Client: The target is dUTP diphosphatase from Pseudomonadota.

Target sequence: MLQLQDGINNRINGDWRRAGNPWYRAIWTECSELMDHIGWKWWKRQEPDMPQVHLELVDILHFGLSELLQLHGSAVAATTYAIAAYEEYAATTPIVTDVATRLSLIEAFAAETLSNRSFDLHTFANLAVAFELGEASLFEKYVGKNVLNTFRQDHGYKDGTYQKIWGGREDNEWLSEIASSIPKCASTFSVELYRQLTEKYQEVSVGR

Starting nanobody, numbered sequentially along the chain: EVQLVESGGGLVQAGGSLRLSCVASGINPNFKTAAWYRQPPGNERDWVATIPDYGTTYADSVKGRFTVSRDNAKNTLYLQMNSLEPEDTATYYCWDKYNNIWGQGTLVTVSS

Predicted complex (target, then binder):
Amino acid sequence: MLQLQDGINNRINGDWRRAGNPWYRAIWTECSELMDHIGWKWWKRQEPDMPQVHLELVDILHFGLSELLQLHGSAVAATTYAIAAYEEYAATTPIVTDVATRLSLIEAFAAETLSNRSFDLHTFANLAVAFELGEASLFEKYVGKNVLNTFRQDHGYKDGTYQKIWGGREDNEWLSEIASSIPKCASTFSVELYRQLTEKYQEVSVGR
Amino acid sequence: EVQLVESGGGLVQAGGSLRLSCVASGINPNFKTAAWYRQPPGNERDWVATIPDYGTTYADSVKGRFTVSRDNAKNTLYLQMNSLEPEDTATYYCWDKYNNIWGQGTLVTVSS
Repeated sequence: MLQLQDGINNRINGDWRRAGNPWYRAIWTECSELMDHIGWKWWKRQEPDMPQVHLELVDILHFGLSELLQLHGSAVAATTYAIAAYEEYAATTPIVTDVATRLSLIEAFAAETLSNRSFDLHTFANLAVAFELGEASLFEKYVGKNVLNTFRQDHGYKDGTYQKIWGGREDNEWLSEIASSIPKCASTFSVELYRQLTEKYQEVSVGR
Repeated sequence: EVQLVESGGGLVQAGGSLRLSCVASGINPNFKTAAWYRQPPGNERDWVATIPDYGTTYADSVKGRFTVSRDNAKNTLYLQMNSLEPEDTATYYCWDKYNNIWGQGTLVTVSS
């Protein structure tokens, strides 16, 4: 995860002047999106949107890993810290599925983030486990999102020439289908995913 | 206003040891997450070590030789530097993540 994140943030992570960038603000504001997708309004009926909750958790992880890379000064040091801490916390976190407790866990994570002005791996692991997003699933979603974002940029996203709909389906849907056919723990997962996205985009976009 | 003051730098022979201190003072002495950086002559600041809420991390070049610790009662961060090498010559800075502030630095010179 962190090696991929470092590649994406590389031009901004090599400067000690950026160590103080306030990633914690991006993190806690994203917690409001989590609350909205679960449904917190007591005055109206709301249904949880779990696919969207998972996307927001991946966004939070993106911001948190960006902070860890700046905080620890190297991708190796940050990777070592993050993997060890997350695996320990996730292994001891109970599974929780009721909405009220899930909302409280989001609030606990947001409170810890604000109190320390930092990404908190312990309360984040509590969220990920509570929303049934285990380490392997989290890795797939995180890597998949980053690969698709890179793919979009490489294929004209900023120029407005990129097509988000491939043969009648959204690129996110193709991403999910293709990612599920690739070994998640393979060291080449991101390279293979990009390669297969390229093949599918060319196949569908040219009417083949 | 929060201020950081490093001290303990000086001239030391290769193989020697020094202990640097960073004292935080001011209104908000939240010194939970902090780091040591160093700036060799003519170069940019390089990361040395970070002490977060759990687990301390070190740059490969100092691992096993340097140890970070803190004394929360004194709002002080320490860097114990052992087995010093001439390549460790630099101005050493502490950084407080919560307030995003740096000290003025303390010079360490390691002679061969």

Consultant: Every structure and outcome discussed here is a computed prediction, and none is a measurement.

Client: What happens with Tyr54Lys, Thr57Ser and Tyr98Ile in the binder?

Consultant: In CDR2, Tyr54 hydrogen-bonds to target Glu88, while Thr57 bonds to target His72 and touches Tyr81. In CDR3, Tyr98 lies against target Asn116 and Arg117. The candidate ranks lower, so the starting design remains the parent. Lys54 forms a salt bridge with Glu88, but Ser57 loses Tyr81 and Ile98 only grazes the target. Lost packing probably outweighs the new charge pair.

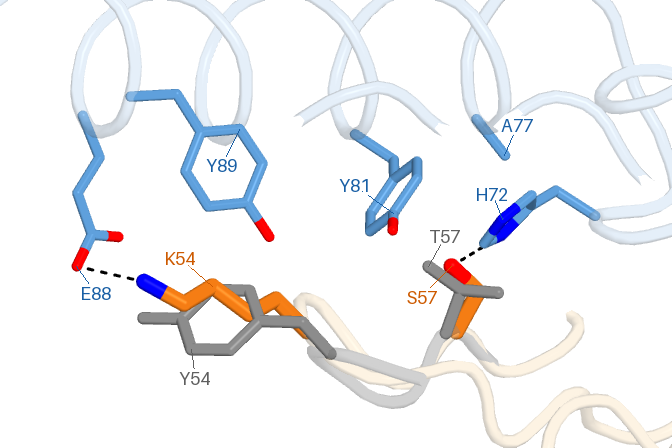
Tyr54Lys and Thr57Ser, with old side chains gray, new ones orange, and target residues including His72, Tyr81 and Glu88 blue. Throughout, dashed lines are the polar contacts of just the one model drawn; the text goes by what most predictions agree on, which may be fewer bonds.

Client: What about Thr50Glu, Asp53His and Tyr98Asp?

Consultant: In CDR2, Thr50 hydrogen-bonds to the backbone of target Leu71, and Asp53 sits near target Asp120. Tyr98 covers target Asn116 and Arg117. This set is predicted to be severely damaging. No reliable binding geometry emerges, so it is only a guess that a charge beside Leu71 or the missing ring is responsible.

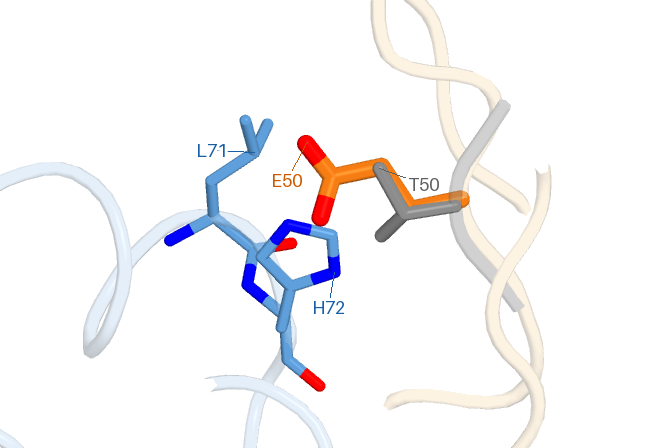
Thr50Glu laid onto the parent's pose, beside target Leu71 and His72.

Client: And Pro52Leu, Asp53Gln and Trp95Tyr?

Consultant: Pro52 in CDR2 touches target Tyr81, Asp53 faces the like charge of target Asp120, and Trp95 in CDR3 rests on target Ala19 and Leu71. The combination is computed to be favorable and becomes the parent. Leu52 reaches target Leu68 as well as Tyr81, and Tyr95 adds hydrogen bonds to the target backbone at Ala19 and Gly20. Gln53 makes little contact but plausibly relieves repulsion. Any of these could contribute.

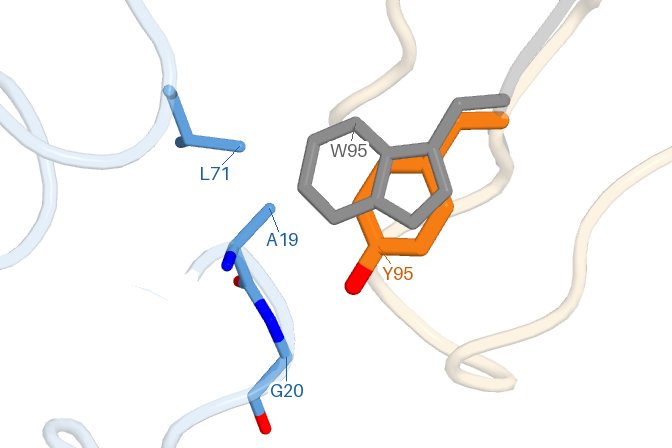
Trp95Tyr with target Ala19, Gly20 and Leu71.

Client: How do Thr57Leu, Tyr95Leu and Lys97Val fare?

Consultant: Thr57 hydrogen-bonds to target His72. Tyr95 and its CDR3 neighbor Lys97 bond to the target backbone from Ala19 to Asn21, and Lys97 also touches target Glu67. The candidate ranks far lower and cannot be placed with confidence. None of the new side chains can form hydrogen bonds, which may explain the drop.

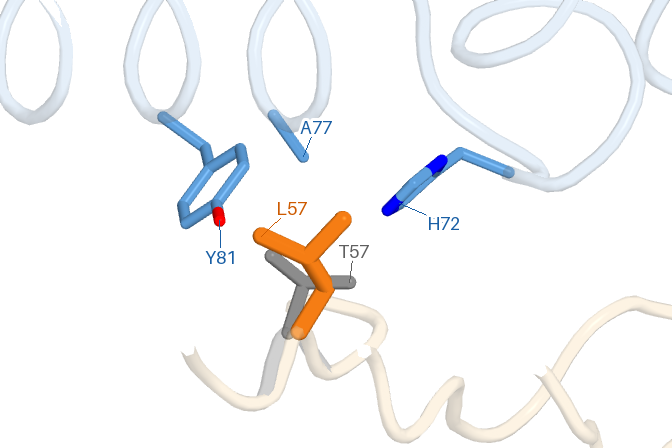
Thr57Leu laid onto the parent's pose, near target His72, Ala77 and Tyr81.

Client: What do Thr33Pro, Leu52Val and Tyr98Phe do?

Consultant: Thr33 in CDR1 hydrogen-bonds to target Ser118, Leu52 contacts target Leu68 and Tyr81, and Tyr98 bonds through its backbone to target Arg117. The result is computed to be strongly unfavorable. Pro33 and Phe98 still meet the target, but both bonds disappear and Val52 hardly reaches it. Framework Tyr37 and Arg45 also lose target Trp16, suggesting that the whole binder shifts.

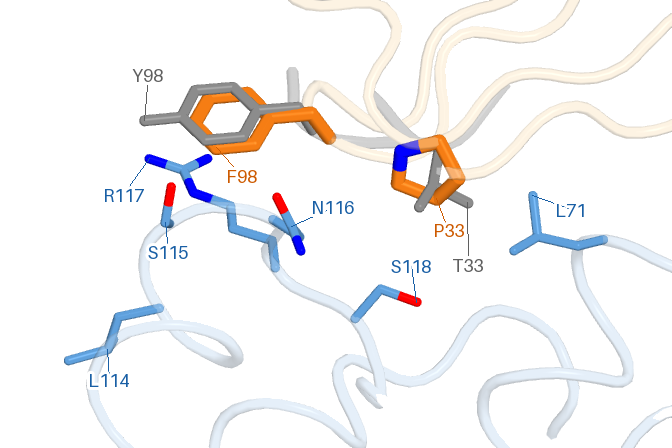
Tyr98Phe and Thr33Pro with target Leu71, Asn116, Arg117 and Ser118.

Client: How about Thr33Ile, Leu52Ala and Gln53Leu?

Consultant: Thr33 bonds to target Ser118, Leu52 sits against target Leu68 and Tyr81, and Gln53 only brushes the surface around target Asn116. These substitutions are predicted to be advantageous, and all carry forward into the new parent. Ile33 packs against target Leu71, Ala52 keeps Tyr81, and Leu53 settles on Asn116. Binder Tyr54 also gains packing with Tyr81. Added nonpolar contact may help, and the small alanine may leave room for that ring.

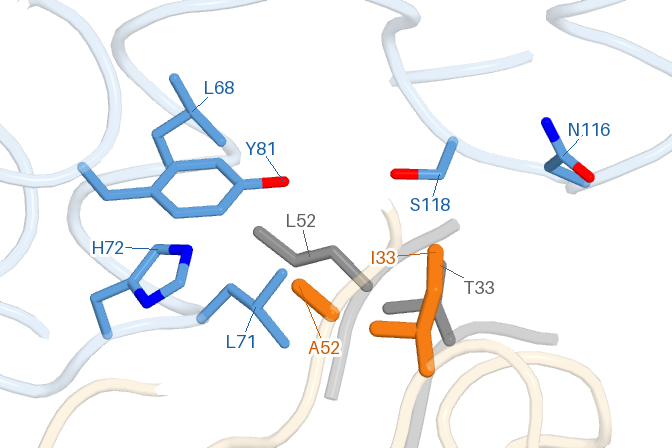
Leu52Ala and Thr33Ile with target Leu68, Leu71, Tyr81 and Ser118.

Client: What follows from Leu53Thr, Tyr54Arg and Tyr98Thr?

Consultant: Leu53 and Tyr98 both touch target Asn116. Tyr54 now nestles among target Tyr81, Ala85, Asp120 and His122, hydrogen-bonding to Asp120. This candidate ranks far below the parent. Arg54 pairs with target Glu88 and bonds to His122, but Thr53 makes scant contact and Thr98 loses target Arg117. Again, a salt bridge seems a poor exchange for broad packing.

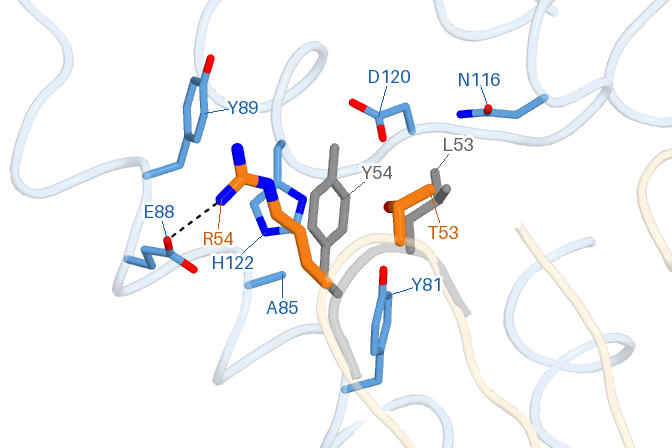
Tyr54Arg and Leu53Thr with target Tyr81, Glu88, Asn116 and His122.

Client: And Lys32Arg, Tyr95Leu and Tyr98Phe?

Consultant: Lys32 in CDR1 hydrogen-bonds to target Asn116, Tyr95 bonds to the backbone of target Ala19, and Tyr98 lies along target Asn116 and Arg117. The set is computed to be unfavorable. Arg32 keeps its bond and adds one to target Ser115, and Phe98 preserves the tyrosine's contacts. Leu95 loses its bond and nearly all contact, making it the likeliest cause.

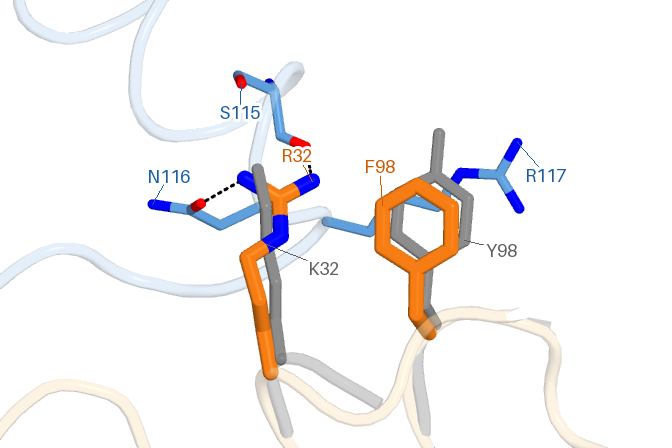
Tyr98Phe and Lys32Arg with target Ser115, Asn116 and Arg117.

Client: Where do Gly55Trp, Thr57Val and Asn99Glu land?

Consultant: Gly55 in CDR2 skims target Tyr81, Thr57 bonds to target His72, and Asn99 in CDR3 has no consistent partner. The candidate ranks lower. Trp55 gains packing and a hydrogen bond with Tyr81, while Glu99 only grazes target Arg117. Val57 cannot bond to His72, although binder Thr50 now does, and binder Ile33 loses target Leu71. The losses apparently exceed the gains.

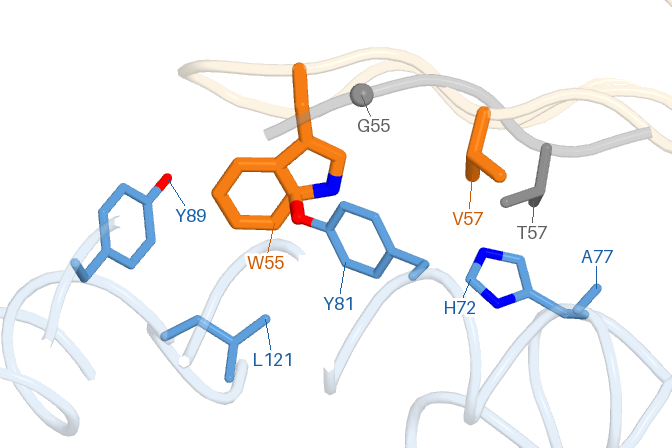
Thr57Val and Gly55Trp with target His72, Ala77 and Tyr81.

Client: What about Lys32Leu, Tyr54Leu and Thr57Tyr?

Consultant: The parent's residues hydrogen-bond to target Asn116, Asp120 and His72, respectively. Replacing them is predicted to be highly damaging. There is no dependable model of the complex to inspect, but the leucines cannot supply those bonds, and tyrosine may be too bulky at position 57.

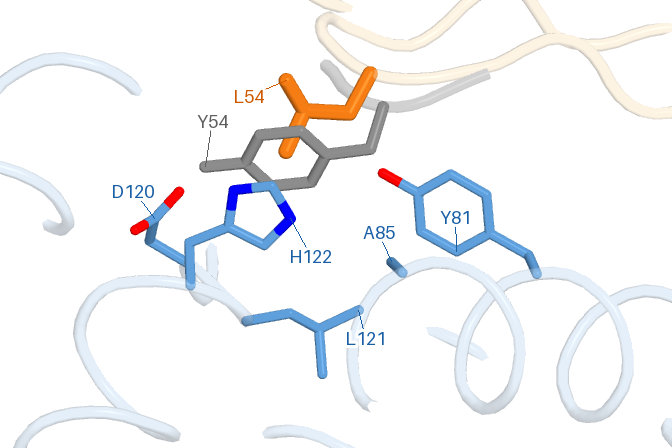
Tyr54Leu laid onto the parent's pose, among target Tyr81, Ala85, Asp120 and His122.

Client: How do Lys32Arg, Tyr54Thr and Tyr98Phe compare?

Consultant: Lys32 and Tyr98 engage target Asn116, while Tyr54 spans target Tyr81, Ala85, Asp120 and His122. This combination ranks far lower than the parent. Arg32 bonds to the backbone of target Ser115 instead, Phe98 holds its contacts, and Thr54 makes only a hydrogen bond to Tyr81. The same Arg32 and Phe98 accompany a smaller drop alongside Tyr95Leu, which points toward the missing ring at 54.

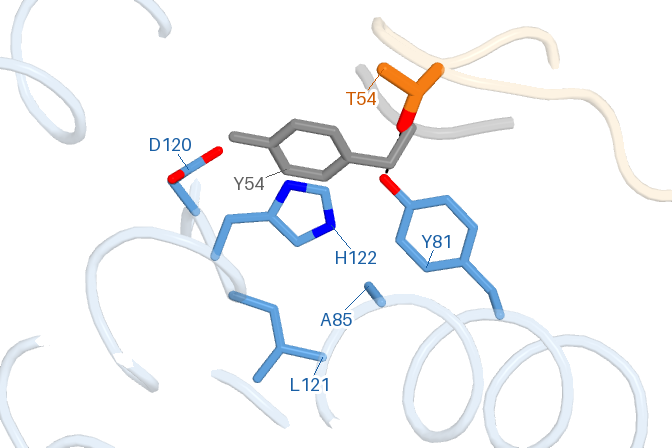
Tyr54Thr with target Tyr81, Ala85, Asp120 and His122.

Client: And Tyr54Ser, Thr57Gln and Tyr98Glu?

Consultant: Tyr54 fills the site by target Tyr81 and His122, Thr57 contacts target His72 and Ala77, and Tyr98 meets target Asn116 and Arg117. The candidate is computed to be very unfavorable, and its placement is uncertain. Removing both rings probably sacrifices too much packing, even though glutamate could in principle pair with Arg117.

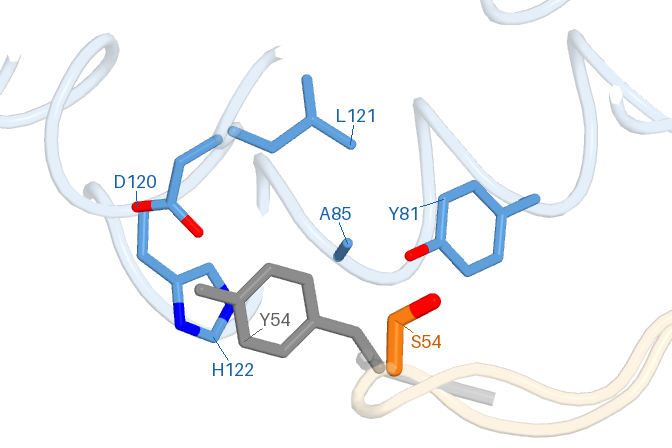
Tyr54Ser laid onto the parent's pose, near target Tyr81, Asp120 and His122.

Client: What comes of Thr50Gln, Leu53Tyr and Tyr54Phe?

Consultant: Thr50 contacts target Leu71 and His72, Leu53 leans on target Asn116, and Tyr54 hydrogen-bonds to target Asp120. The set ranks far lower. Gln50 keeps Leu71 but loses His72, and Tyr53 bonds to the backbone of target Phe119. Phe54 leaves Asp120 and His122 for target Leu68, Leu71 and His72, while binder Thr57 loses its bond to His72. The larger residues at 50 and 53 may force CDR2 into a poorer fit.

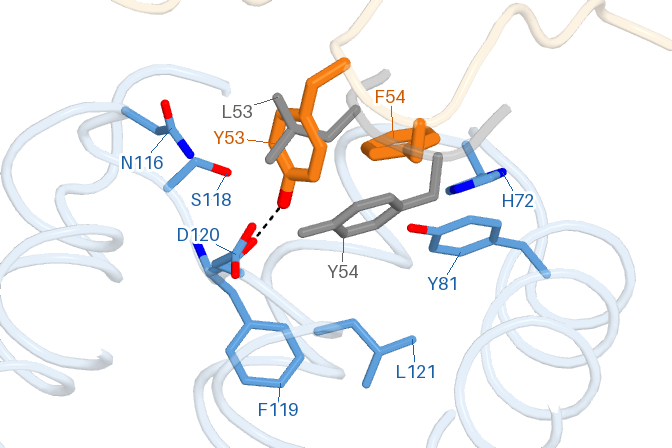
Tyr54Phe and Leu53Tyr with target His72, Tyr81, Phe119 and Asp120.

Client: What happens with Ile33Phe, Leu53Phe and Tyr98Val?

Consultant: Ile33 rests on target Leu71, Leu53 on target Asn116, and Tyr98 on Asn116 and Arg117. Together the substitutions are predicted to be severely damaging. Without a trustworthy pose, contacts cannot explain this, though crowding by the phenylalanines and loss of the ring at 98 are both possible.

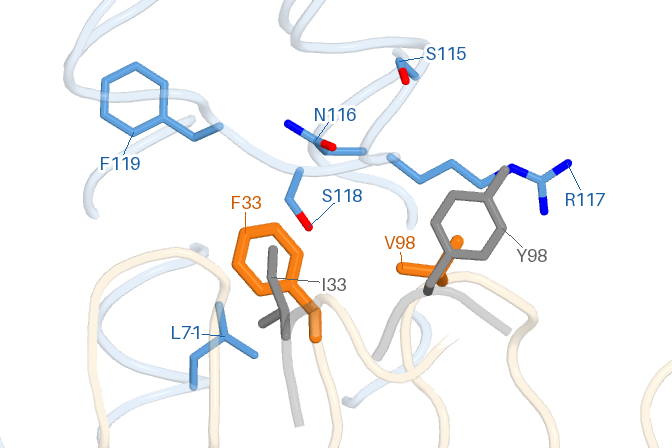
Ile33Phe and Tyr98Val with target Leu71, Asn116 and Arg117.

Client: How about Tyr54Ile, Thr57Gln and Asn99Gln?

Consultant: Tyr54 bridges target Tyr81 and Asp120, Thr57 bonds to target His72, and Asn99 makes no lasting contact. The candidate is computed to be strongly unfavorable. Ile54 retains only Tyr81, Gln57 touches His72 and Tyr81 without a hydrogen bond, and Gln99 stays unengaged. Binder Thr50 also loses its bond to target Leu71, so the cost probably lies in CDR2.

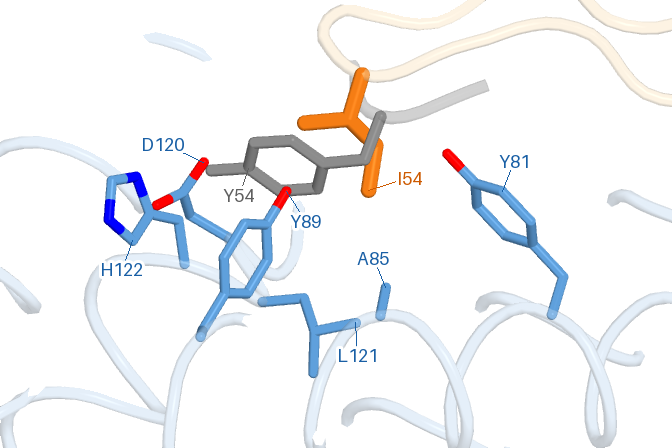
Tyr54Ile with target Tyr81, Ala85, Asp120 and His122.

Client: And Leu53Ile, Tyr54Phe and Lys97Arg?

Consultant: Leu53 touches target Asn116, Tyr54 bonds to target Asp120, and Lys97 lies across target Glu67 and Leu71. This candidate ranks lower. Ile53 keeps Asn116, and Phe54 stays against target Tyr81, Ala85 and His122 but cannot bond to Asp120. Arg97 trades Glu67 for bonds to the target backbone at Ala19 and Asn21. The missing hydroxyl is a plausible cause, though its effect is not isolated.

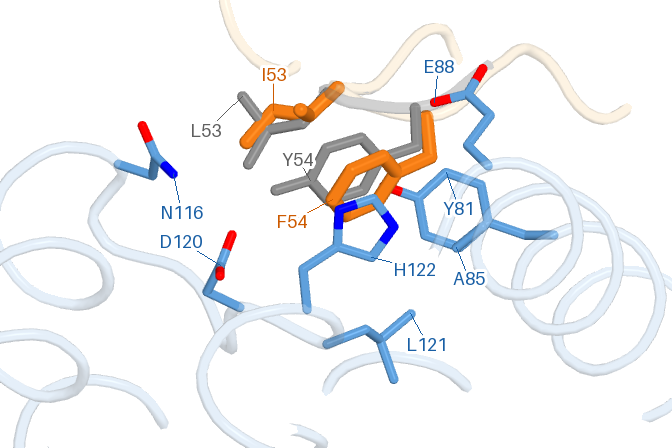
Tyr54Phe and Leu53Ile with target Tyr81, Asn116, Asp120 and His122.

Client: Which design is best overall?

Consultant: The one carrying Thr33Ile, Pro52Ala, Asp53Leu and Trp95Tyr relative to the start. It ranks far higher than the starting nanobody, and its interface is predicted with moderate confidence.

Final sequence: EVQLVESGGGLVQAGGSLRLSCVASGINPNFKIAAWYRQPPGNERDWVATIALYGTTYADSVKGRFTVSRDNAKNTLYLQMNSLEPEDTATYYCYDKYNNIWGQGTLVTVSS

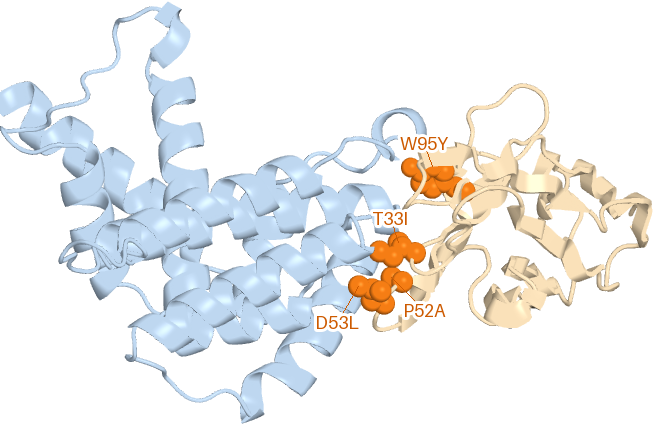
The whole final complex, with the target pale blue, the binder pale orange, and side chains that differ from the start as orange spheres.

Client: What does this target want from a binder?

Consultant: The predictions favor tyrosine at binder position 54, packed among target Tyr81, Ala85 and His122 and bonded to Asp120. They also favor tyrosine at 95, bonded to the backbone of target Ala19, and an aromatic ring at 98 along target Asn116 and Arg117. Aliphatic side chains suit 33 and 53, against target Leu71 and Asn116, alongside a small alanine at 52.

The preferred design keeps compact threonines at 50 and 57 for hydrogen bonds to target Leu71 and His72, and lysines at 32 and 97 by target Asn116 and Glu67. Its framework, never varied, surrounds target Trp16 and sets binder Trp47 against target His72.

The predictions disfavor trading the tyrosine rings for charged, small or aliphatic side chains, enlarging 50 or 57, and probably placing an acid at 53 near target Asp120. Because the substitutions always come in groups, each single-position preference remains an inference.